Designing a minibinder against a DUF4468 domain-containing protein

The target is a DUF4468 domain-containing protein from Bacteroidota: MKMKLQLLTIFSMFCLVVSGQDYNLAFRDVTQQLLTIDELDQRYRIQIDETISRFGNNSKESKALFKNMKTADSLNLIQVETIIDRYGWIGADKIGSQANTTLFMVIQHAELPTQIKYLPIMRAAVKEGNAKAGSLALLEDRVALKQGKKQIYGSQVSWNMQTNEKFVAPLEDPDNVDKRRAEAGLPSLQDYLTELDMKWDVEKYKKEMPAIEEAFFKKKNKIN

The starting binder has 90 residues: MEYYFGEYQPWLKANLKPLLGEPPETVRELIREKASQMSPEKRRLFRLFLLKLAKFLERKARRAKSPEEAAYYRGLRDVAREEAEKIGRE

Predicted structure:
């Protein structure tokens, strides 16, 4: 029986079961709101690989997908900012793991000024048990890269959709990345990269890193 | 256009957590019930989600602490993959 689920209207296609998730009835409406935000946050992202494969990255289909995603991200951010500003970073013990993760995902998909604003808030949330250390690691990496610094945990991969080339974005101290990932509760870098059909060869990466840094940061600077 | 991936692990982990401990055939019934209530367009998106979940479950199985745990994750992976394939044939 799904006693907790019967108190929520579940519209998200990604929410299979709420059974076993704890949530506080006082946060019922916010939980439902965040689950709706989760569906929109992921609706377009789940389609990226198939759309690029079928139509190419310069197609009207791909352009429409990215435009819709950007619009969704902006709308979701307004709501998540309101929630965090009003209630703080709400723990999974109150809203469940899926809604709790949505707070992070929306910030992860925001622009740099927003990410800088919420990074210390998320750090405090992790110390309080209201956010996951692994999620914080991903936000730390994205902020570092956007600031022209190397990432810490190797969570960000650059993908050239024209050539289908993928590379781990510039990474600090590649020899010890798995130690840092383990401390944040993340699987090994190779385990992650296997999902992207990539192999992790730290010695090859170290040889390529000057070129990777130039390509990644030079392109970012020109776009910005 | 260049796009860089963030790791999906936190999102997929959050989606998996409520299912842990359920027998694979119970999860199959939940997936089928959910899919039956979706429009054709939503079912197509749901298929993509199930395929990503299956890949994540295989990764969990490879790092499992015991053969029993690995078999459990692979049972869930097979359910997600098989139900996704079923939707793809519609």
């Amino acid at each position: 029986m799904k006693m907790k689920l019967q108190l929520l209207t579940i519209f998200s296609m990604f929410c299979l079961v709420v059974s076993g998730q704890d949530y506080n009835l006082a946060f019922r409406d916010v939980t439902q709101q965040l689950l709706t935000i989760d569906e929109l946050d992921q609706r377009y992202r789940i389609q990226i690989d198939e759309t690029i494969s079928r139509f190419g990255n310069n197609s009207k289909e791909s352009k429409a997908l990215f435009k819709n995603m950007k619009t969704a991200d902006s709308l979701n951010l307004i709501q998540v900012e309101t929630i965090i500003d009003r209630y703080g970073w709400i723990g999974a013990d109150k809203i469940g793991s899926q809604a709790n993760t949505t707070l992070f995902m929306v910030i992860q998909h925001a622009e740099l000024p927003t990410q800088i604003k919420y990074l210390p808030i998320m750090r405090a949330a992790v110390k309080e048990g209201n956010a996951k250390a692994g999620s914080l690691a991903l936000l730390e990496d994205r902020v570092a890269l956007k600031q022209g610094k190397k990432q810490i945990y190797g969570s960000q991969v650059s993908w050239n959709m024209q050539t289908n080339e993928k590379f781990v974005a510039p990474l600090e101290d590649p020899d010890n990345v798995d130690k840092r990932r383990a401390e944040a509760g993340l699987p090994s870098l190779q385990d992650y990269l296997t999902e992207l059909d990539m192999k992790w060869d730290v010695e090859k990466y170290k040889k390529e890193m000057p070129a990777i840094e130039e390509a990644f940061f030079k392109k970012k600077n020109k776009i910005n | 256009m260049e796009y860089y991936f963030g790791e999906y692990q936190p999102w997929l982990k959050a989606n998996l957590k409520p299912l842990l401990g359920e027998p694979p055939e119970t999860v199959r019934e939940l997936i089928r019930e959910k899919a039956s209530q979706m429009s054709p367009e939503k079912r197509r998106l749901f298929r993509l989600f199930l395929l990503k979940l299956a890949k994540f479950l295989e990764r969990k199985a490879r790092r499992a602490k015991s053969p029993e745990e690995a078999a459990y994750y692979r049972g869930l992976r097979d359910v997600a993959r098989e139900e996704a394939e079923k939707i793809g044939r519609e």

The binder's short opening strand lies against target V157 to W159. Its helices meet the target's loop around M13 to V17 and helices bearing I46, Q98, L138 and E195. All structures and outcomes here are computed, and none has been confirmed by experiment. Each trial mutates the parent, the best design so far.

1. K86E reverses a charge in the binder's fourth helix, where K86 has no steady target contact. With K86E in place, predicted binding is about the same as the parent's. The glutamate finds no partner either, and the parent is kept.

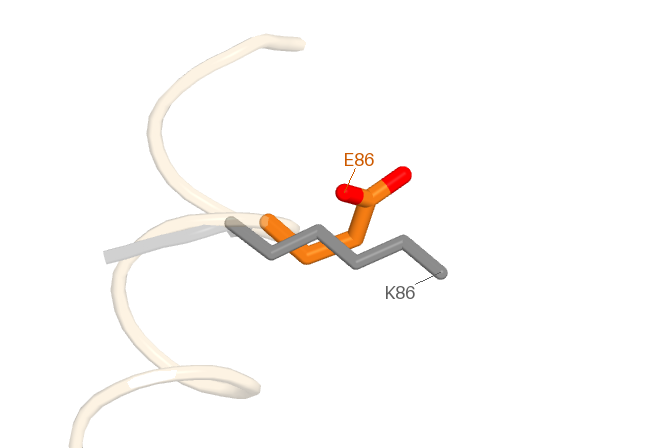
K86E has no target residue close enough to draw; close-ups show old side chains in gray, new ones in orange and target residues in blue. Dashes in these pictures mark polar contacts in a single prediction; the text counts only contacts that most of the models share.

2. M1F/L19N/F49W replaces three hydrophobic residues: M1 touches target F66 and M161, L19 touches target L16 and V17, and F49 touches target F14 and L16. In this model, the binder appears far worse at binding. The pose shifts, F1 and N19 only graze the target, and W49 retains just target F14. Lost hydrophobic packing is a plausible cause, though no single mutation can be blamed. The parent stays.

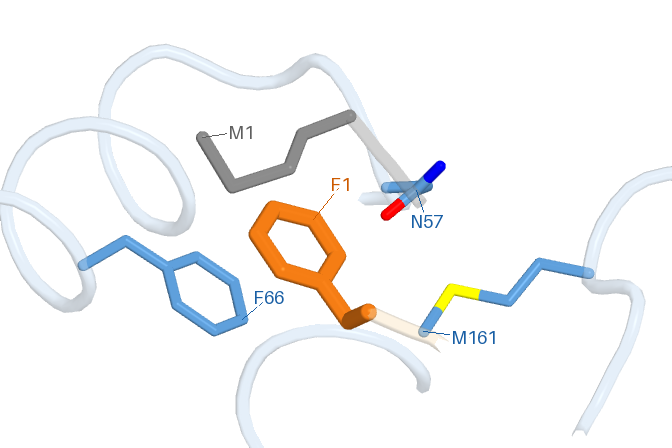
M1F near target N57, F66 and M161, with the old binder laid onto the new pose.

3. A14V enlarges a first-helix residue that nestles against target S97, Q98 and T101, its backbone hydrogen-bonded to S97. The binder is now predicted to bind less readily, and the mutation is dropped. Valine loses both T101 and the hydrogen bond, suggesting too little room for a larger side chain.

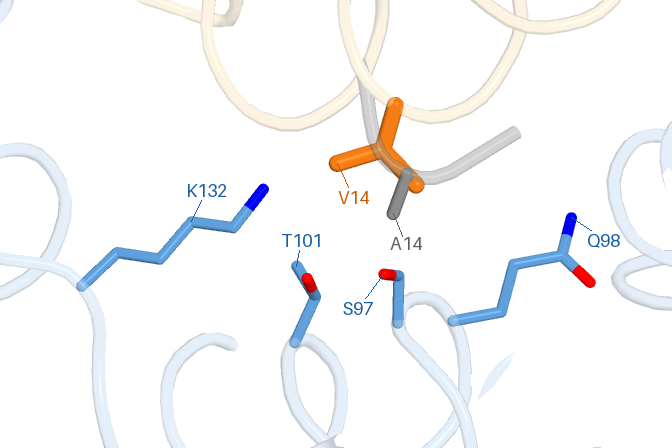
A14V beside target S97, Q98, T101 and K132.

4. M1S/L30G/F49L shrinks M1, which rests on target F66 and M161, L30, on target V17, and F49, on target F14 and L16. This sequence is predicted to bind far more loosely and is discarded. S1 keeps only a backbone hydrogen bond to target M161, G30 makes little contact, and L49 moves to target M13. Together the mutations probably remove too much hydrophobic surface.

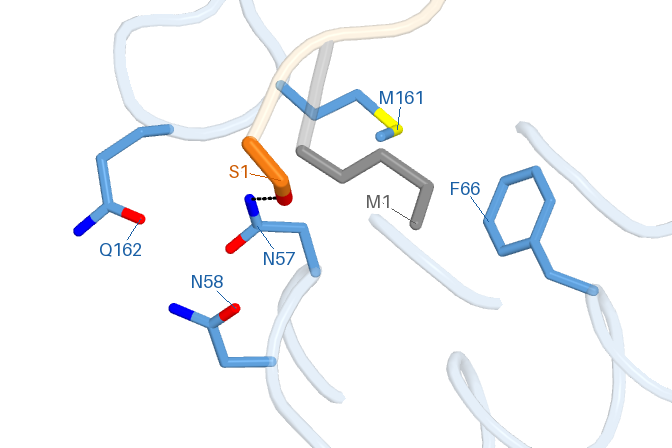
M1S near target N57, F66 and M161.

5. L30H/L45R puts polar side chains where L30 meets target V17 and L45 meets target M13, R43 and Q47. With both in place, predicted binding is far weaker, so the parent stays. The binder has no reliable placement, so new contacts cannot be read. Both leucines cover hydrophobic residues, and an arginine might also repel target R43.

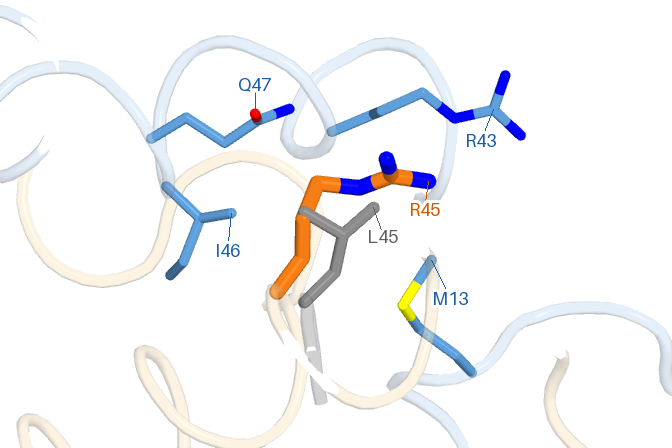
L45R near target M13, R43, I46 and Q47, with the variant laid onto the parent's pose.

6. F5R/P10I changes F5, which pairs with the backbone of target V157 and touches target W159 and L196, and P10, which touches target F104 and L138. In this model, the pair appears to improve binding, and it becomes the parent. R5 forms a salt bridge with target D49 and still touches W159, though it nears the like charge of K166. I10 contacts target M105, S135 and L138, while binder E7 gains a hydrogen bond to target H109 and a salt bridge with R142. Charge pairing and fuller packing could both contribute.

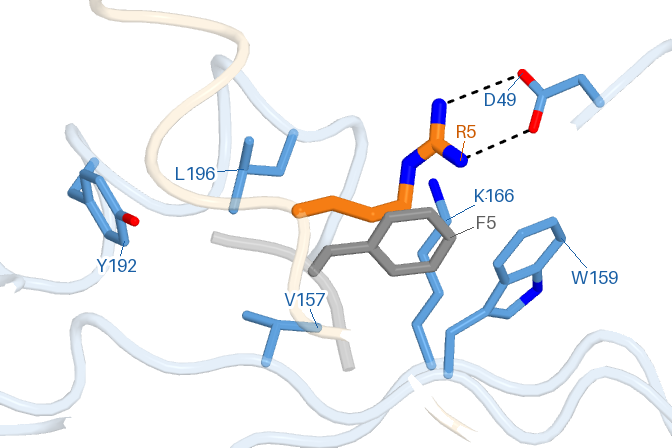
F5R among target D49, V157, W159, K166 and L196.

7. N15F replaces a first-helix asparagine that hydrogen-bonds to target Q98. The binder is now predicted to bind more readily, and N15F is carried forward. The ring still touches Q98 and also reaches target F14 and L16. Covering this hydrophobic patch is probably worth more than the lost hydrogen bond.

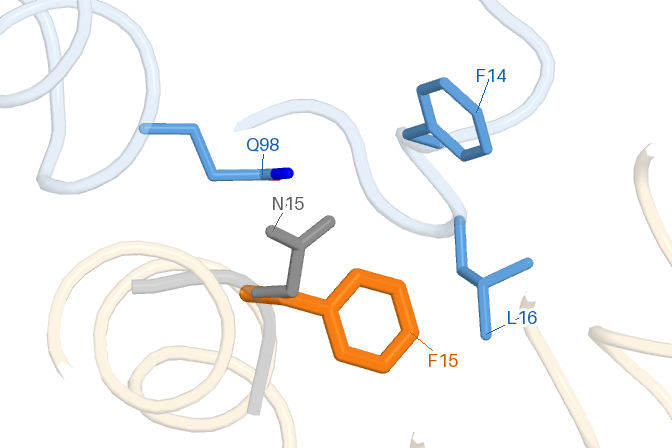
N15F beside target F14, L16 and Q98.

8. A14Q puts a long polar side chain in place of the alanine against target S97, Q98 and T101. This sequence is expected to bind more loosely and is dropped. Glutamine touches target T101 and K132 but loses the backbone hydrogen bond to S97. As with valine, extra bulk seems to prevent a close approach.

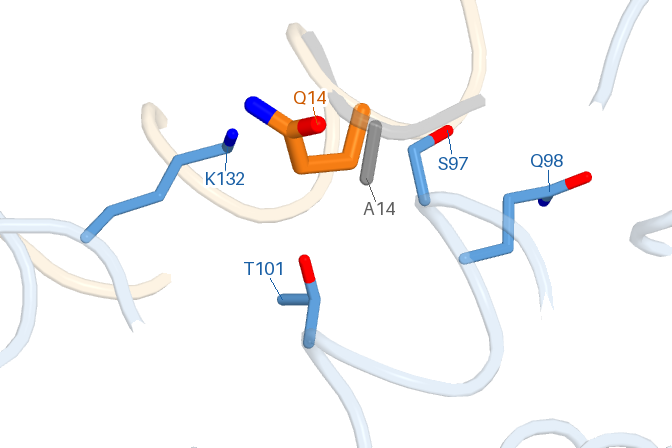
A14Q beside target S97, Q98, T101 and K132.

9. L48F/F49Y alters third-helix neighbors: L48 touches target Q47 and E50, and F49 touches target F14. With these in place, predicted binding is far weaker, and the parent stays. F48 contacts target I46 and E50, and Y49 adds target Q42 and I46, but binder W11 loses target F14. The larger side chains may crowd W11, though their effects cannot be separated.

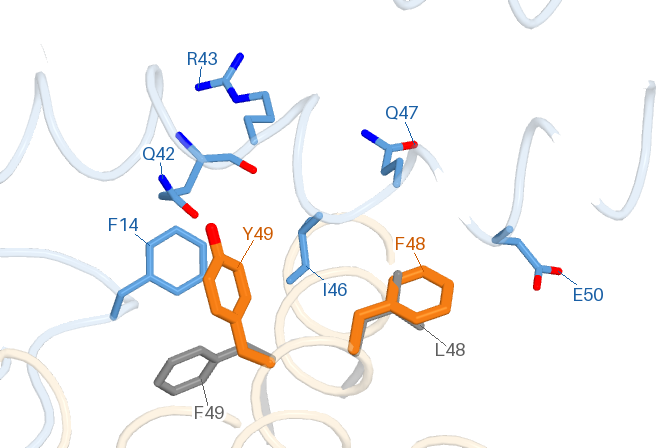
L48F/F49Y near target F14, Q42, I46, Q47 and E50.

10. K17E/K86E reverses two charges. K17 touches target S97 near the like charge of target K132, while K86 has no steady partner. In this model, the binder appears no better or worse at binding, so neither is kept. E17 forms a salt bridge with K132, perhaps too exposed to water to add much.

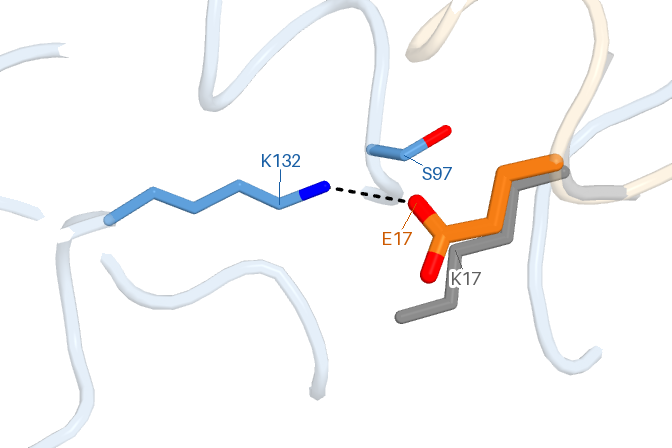
K17E beside target S97 and K132.

11. L19V/R62Y changes L19, which lies against target L16 and V17, and R62, salt-bridged to target D197. The binder is predicted to bind as before, and the parent stays. V19 only brushes its partners and Y62 has no steady contact, suggesting that neither original interaction is essential.

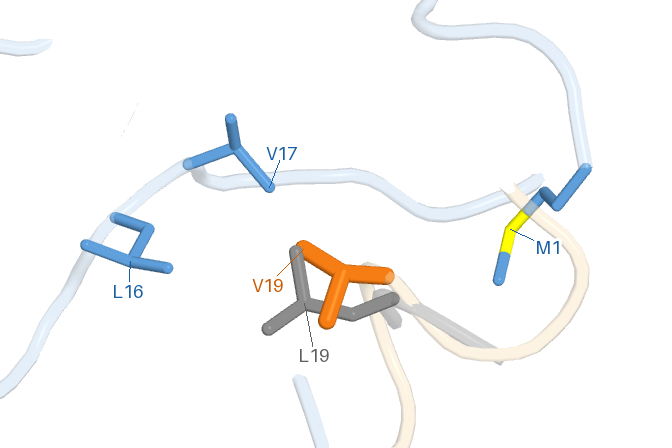
L19V near target M1, L16 and V17.

12. K42F/L48M replaces K42, salt-bridged to target E39, and L48, against target Q47 and E50. This sequence is predicted to bind far more loosely and is discarded. F42 rests on target R43 and cannot pair with E39, while M48 keeps only E50. Either loss could matter, and both trials that replace L48 fare poorly.

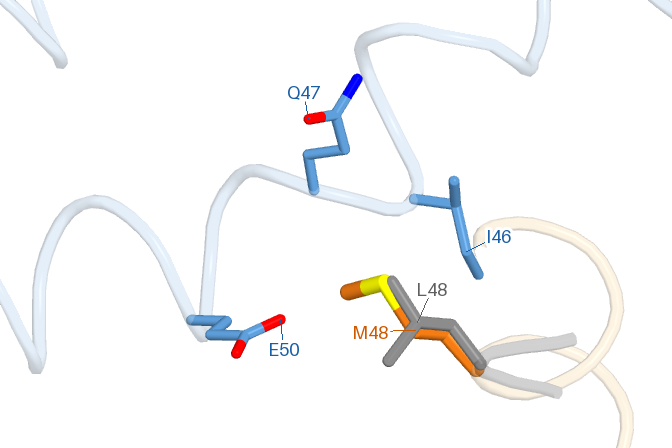
L48M near target I46, Q47 and E50.

13. E29R reverses a second-helix charge with no steady target contact. With E29R in place, predicted binding is about the same, and the parent stays. The arginine likewise finds no partner, which probably explains the indifference.

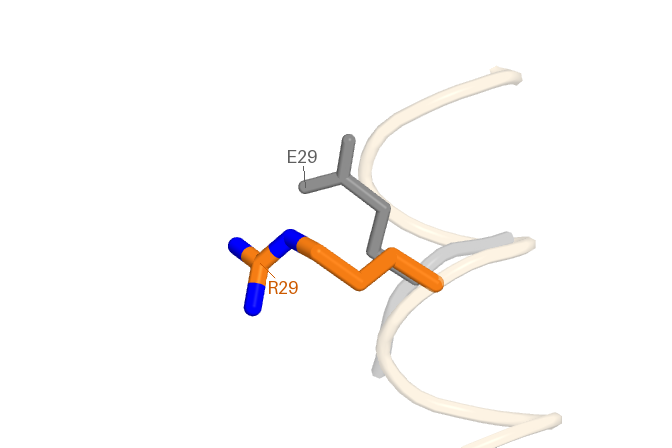
E29R, with no target residue close enough to draw.

14. E2P/Y4N/G75A changes E2, which grazes target M161, Y4, which touches target R142, Q156 and V157, and G75, which has no steady contact. In this model, binding appears no better or worse, and none is kept. P2 and A75 have no steady partners. N4 hydrogen-bonds to target Q156, possibly offsetting the lost ring.

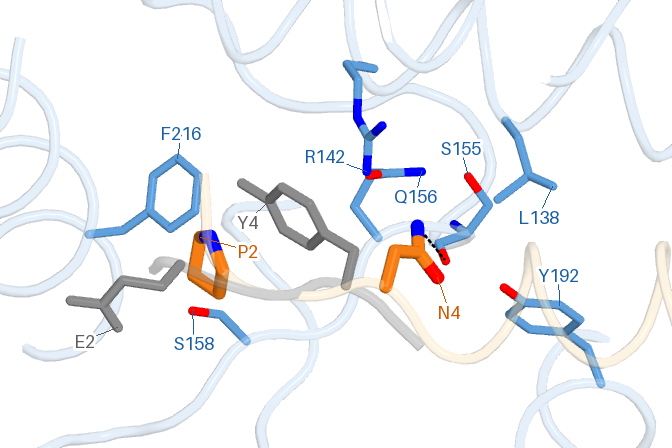
E2P/Y4N near target R142, Q156, S158 and F216.

15. M1L/M38R/R62V changes M1, now only brushing target W159, M38, against target M13, and R62, paired with target D197. The binder is expected to bind as before, so the parent stays. L1 remains marginal, R38 hydrogen-bonds to the backbone of target F11, and V62 has no steady partner. The D197 bridge from position 62 again looks dispensable.

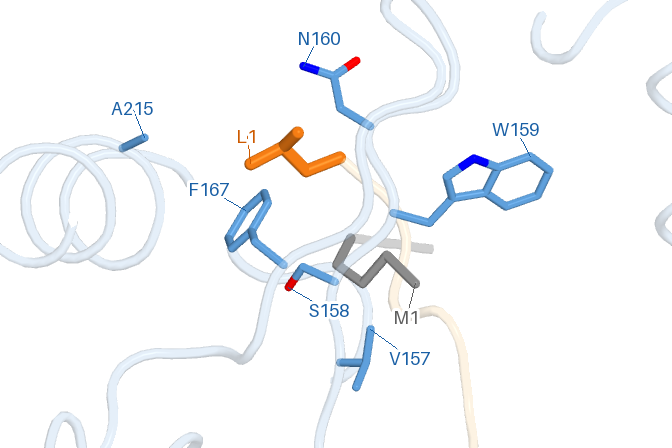
M1L near target S158, W159, N160 and A215.

16. Y4N alone removes the ring that touches target R142, Q156 and V157. This sequence is predicted to bind with about the same tightness and is not adopted. N4 only grazes R142, without the hydrogen bond of trial 14, so the tyrosine itself probably contributes little.

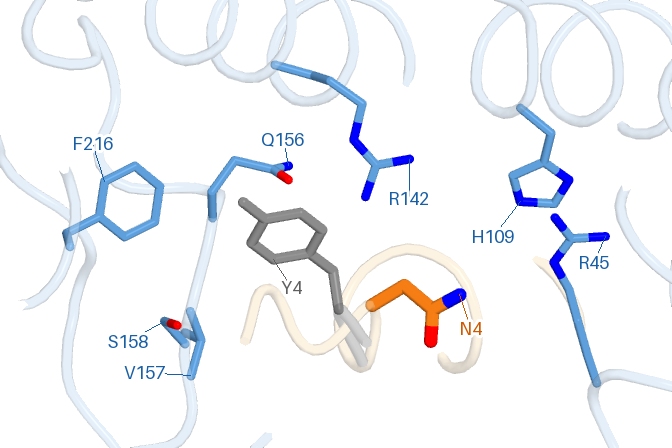
Y4N near target R142, Q156, V157 and F216.

17. E2N/Y8E/K86E changes E2, which grazes target M161, Y8, which touches target R45 and hydrogen-bonds to its backbone, and the partnerless K86. With these in place, predicted binding is stronger, and all three are kept. N2 hydrogen-bonds to target S158, while E8 and E86 have no steady contacts. Binder Y3 and R5 regain backbone hydrogen bonds to target W159 and V157, respectively, so better strand pairing may explain the gain. K86E alone made little difference earlier, but the other two cannot be told apart.

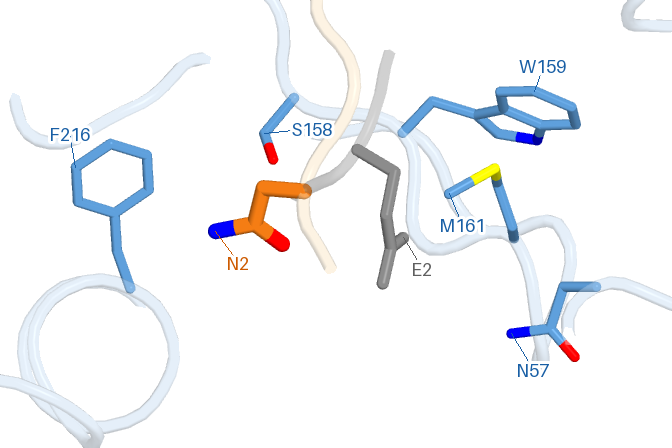
E2N near target S158, W159 and M161.

The best design carries E2N/F5R/Y8E/P10I/N15F/K86E. It is predicted to bind far better than the starting binder, with a confidently modelled interface: MNYYRGEEQIWLKAFLKPLLGEPPETVRELIREKASQMSPEKRRLFRLFLLKLAKFLERKARRAKSPEEAAYYRGLRDVAREEAEEIGRE

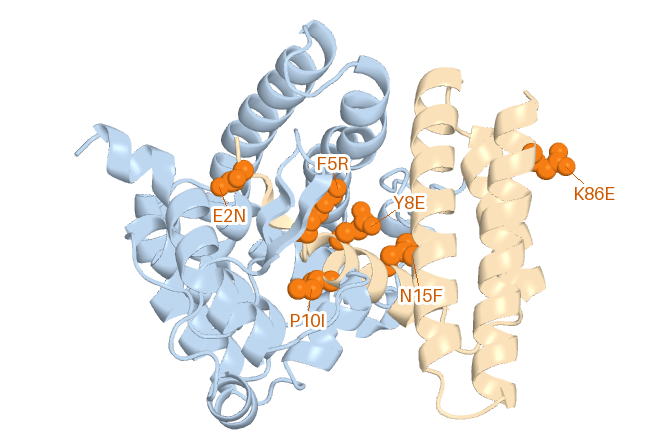
The final complex, with the target in pale blue, the binder in pale orange and changed side chains as orange spheres.

The predictions favor a binder that covers the target's hydrophobic M13 to V17 loop. Phenylalanine at binder position 15 is the one gain traced to a single mutation. Binder W11, L30, L45 and F49 also line this loop, and L48 lies against target Q47. The last four are best retained, although their replacements were only tested in combination. Position 14 favors a small alanine against target S97, Q98 and T101.

The favored design also pairs its opening strand with target V157 to W159 through Y3 and R5, with polar N2 at target S158. It sets arginine 5 against target D49, hydrophobic isoleucine 10 against target M105 and L138, and acidic E7 against target H109 and R142. Binder positions 4, 17, 29, 62 and 86 appear tolerant. The predictions argue against bulk at 14, against glycine or polar residues in place of the leucines at 30 and 45, and against assuming that every new salt bridge will help.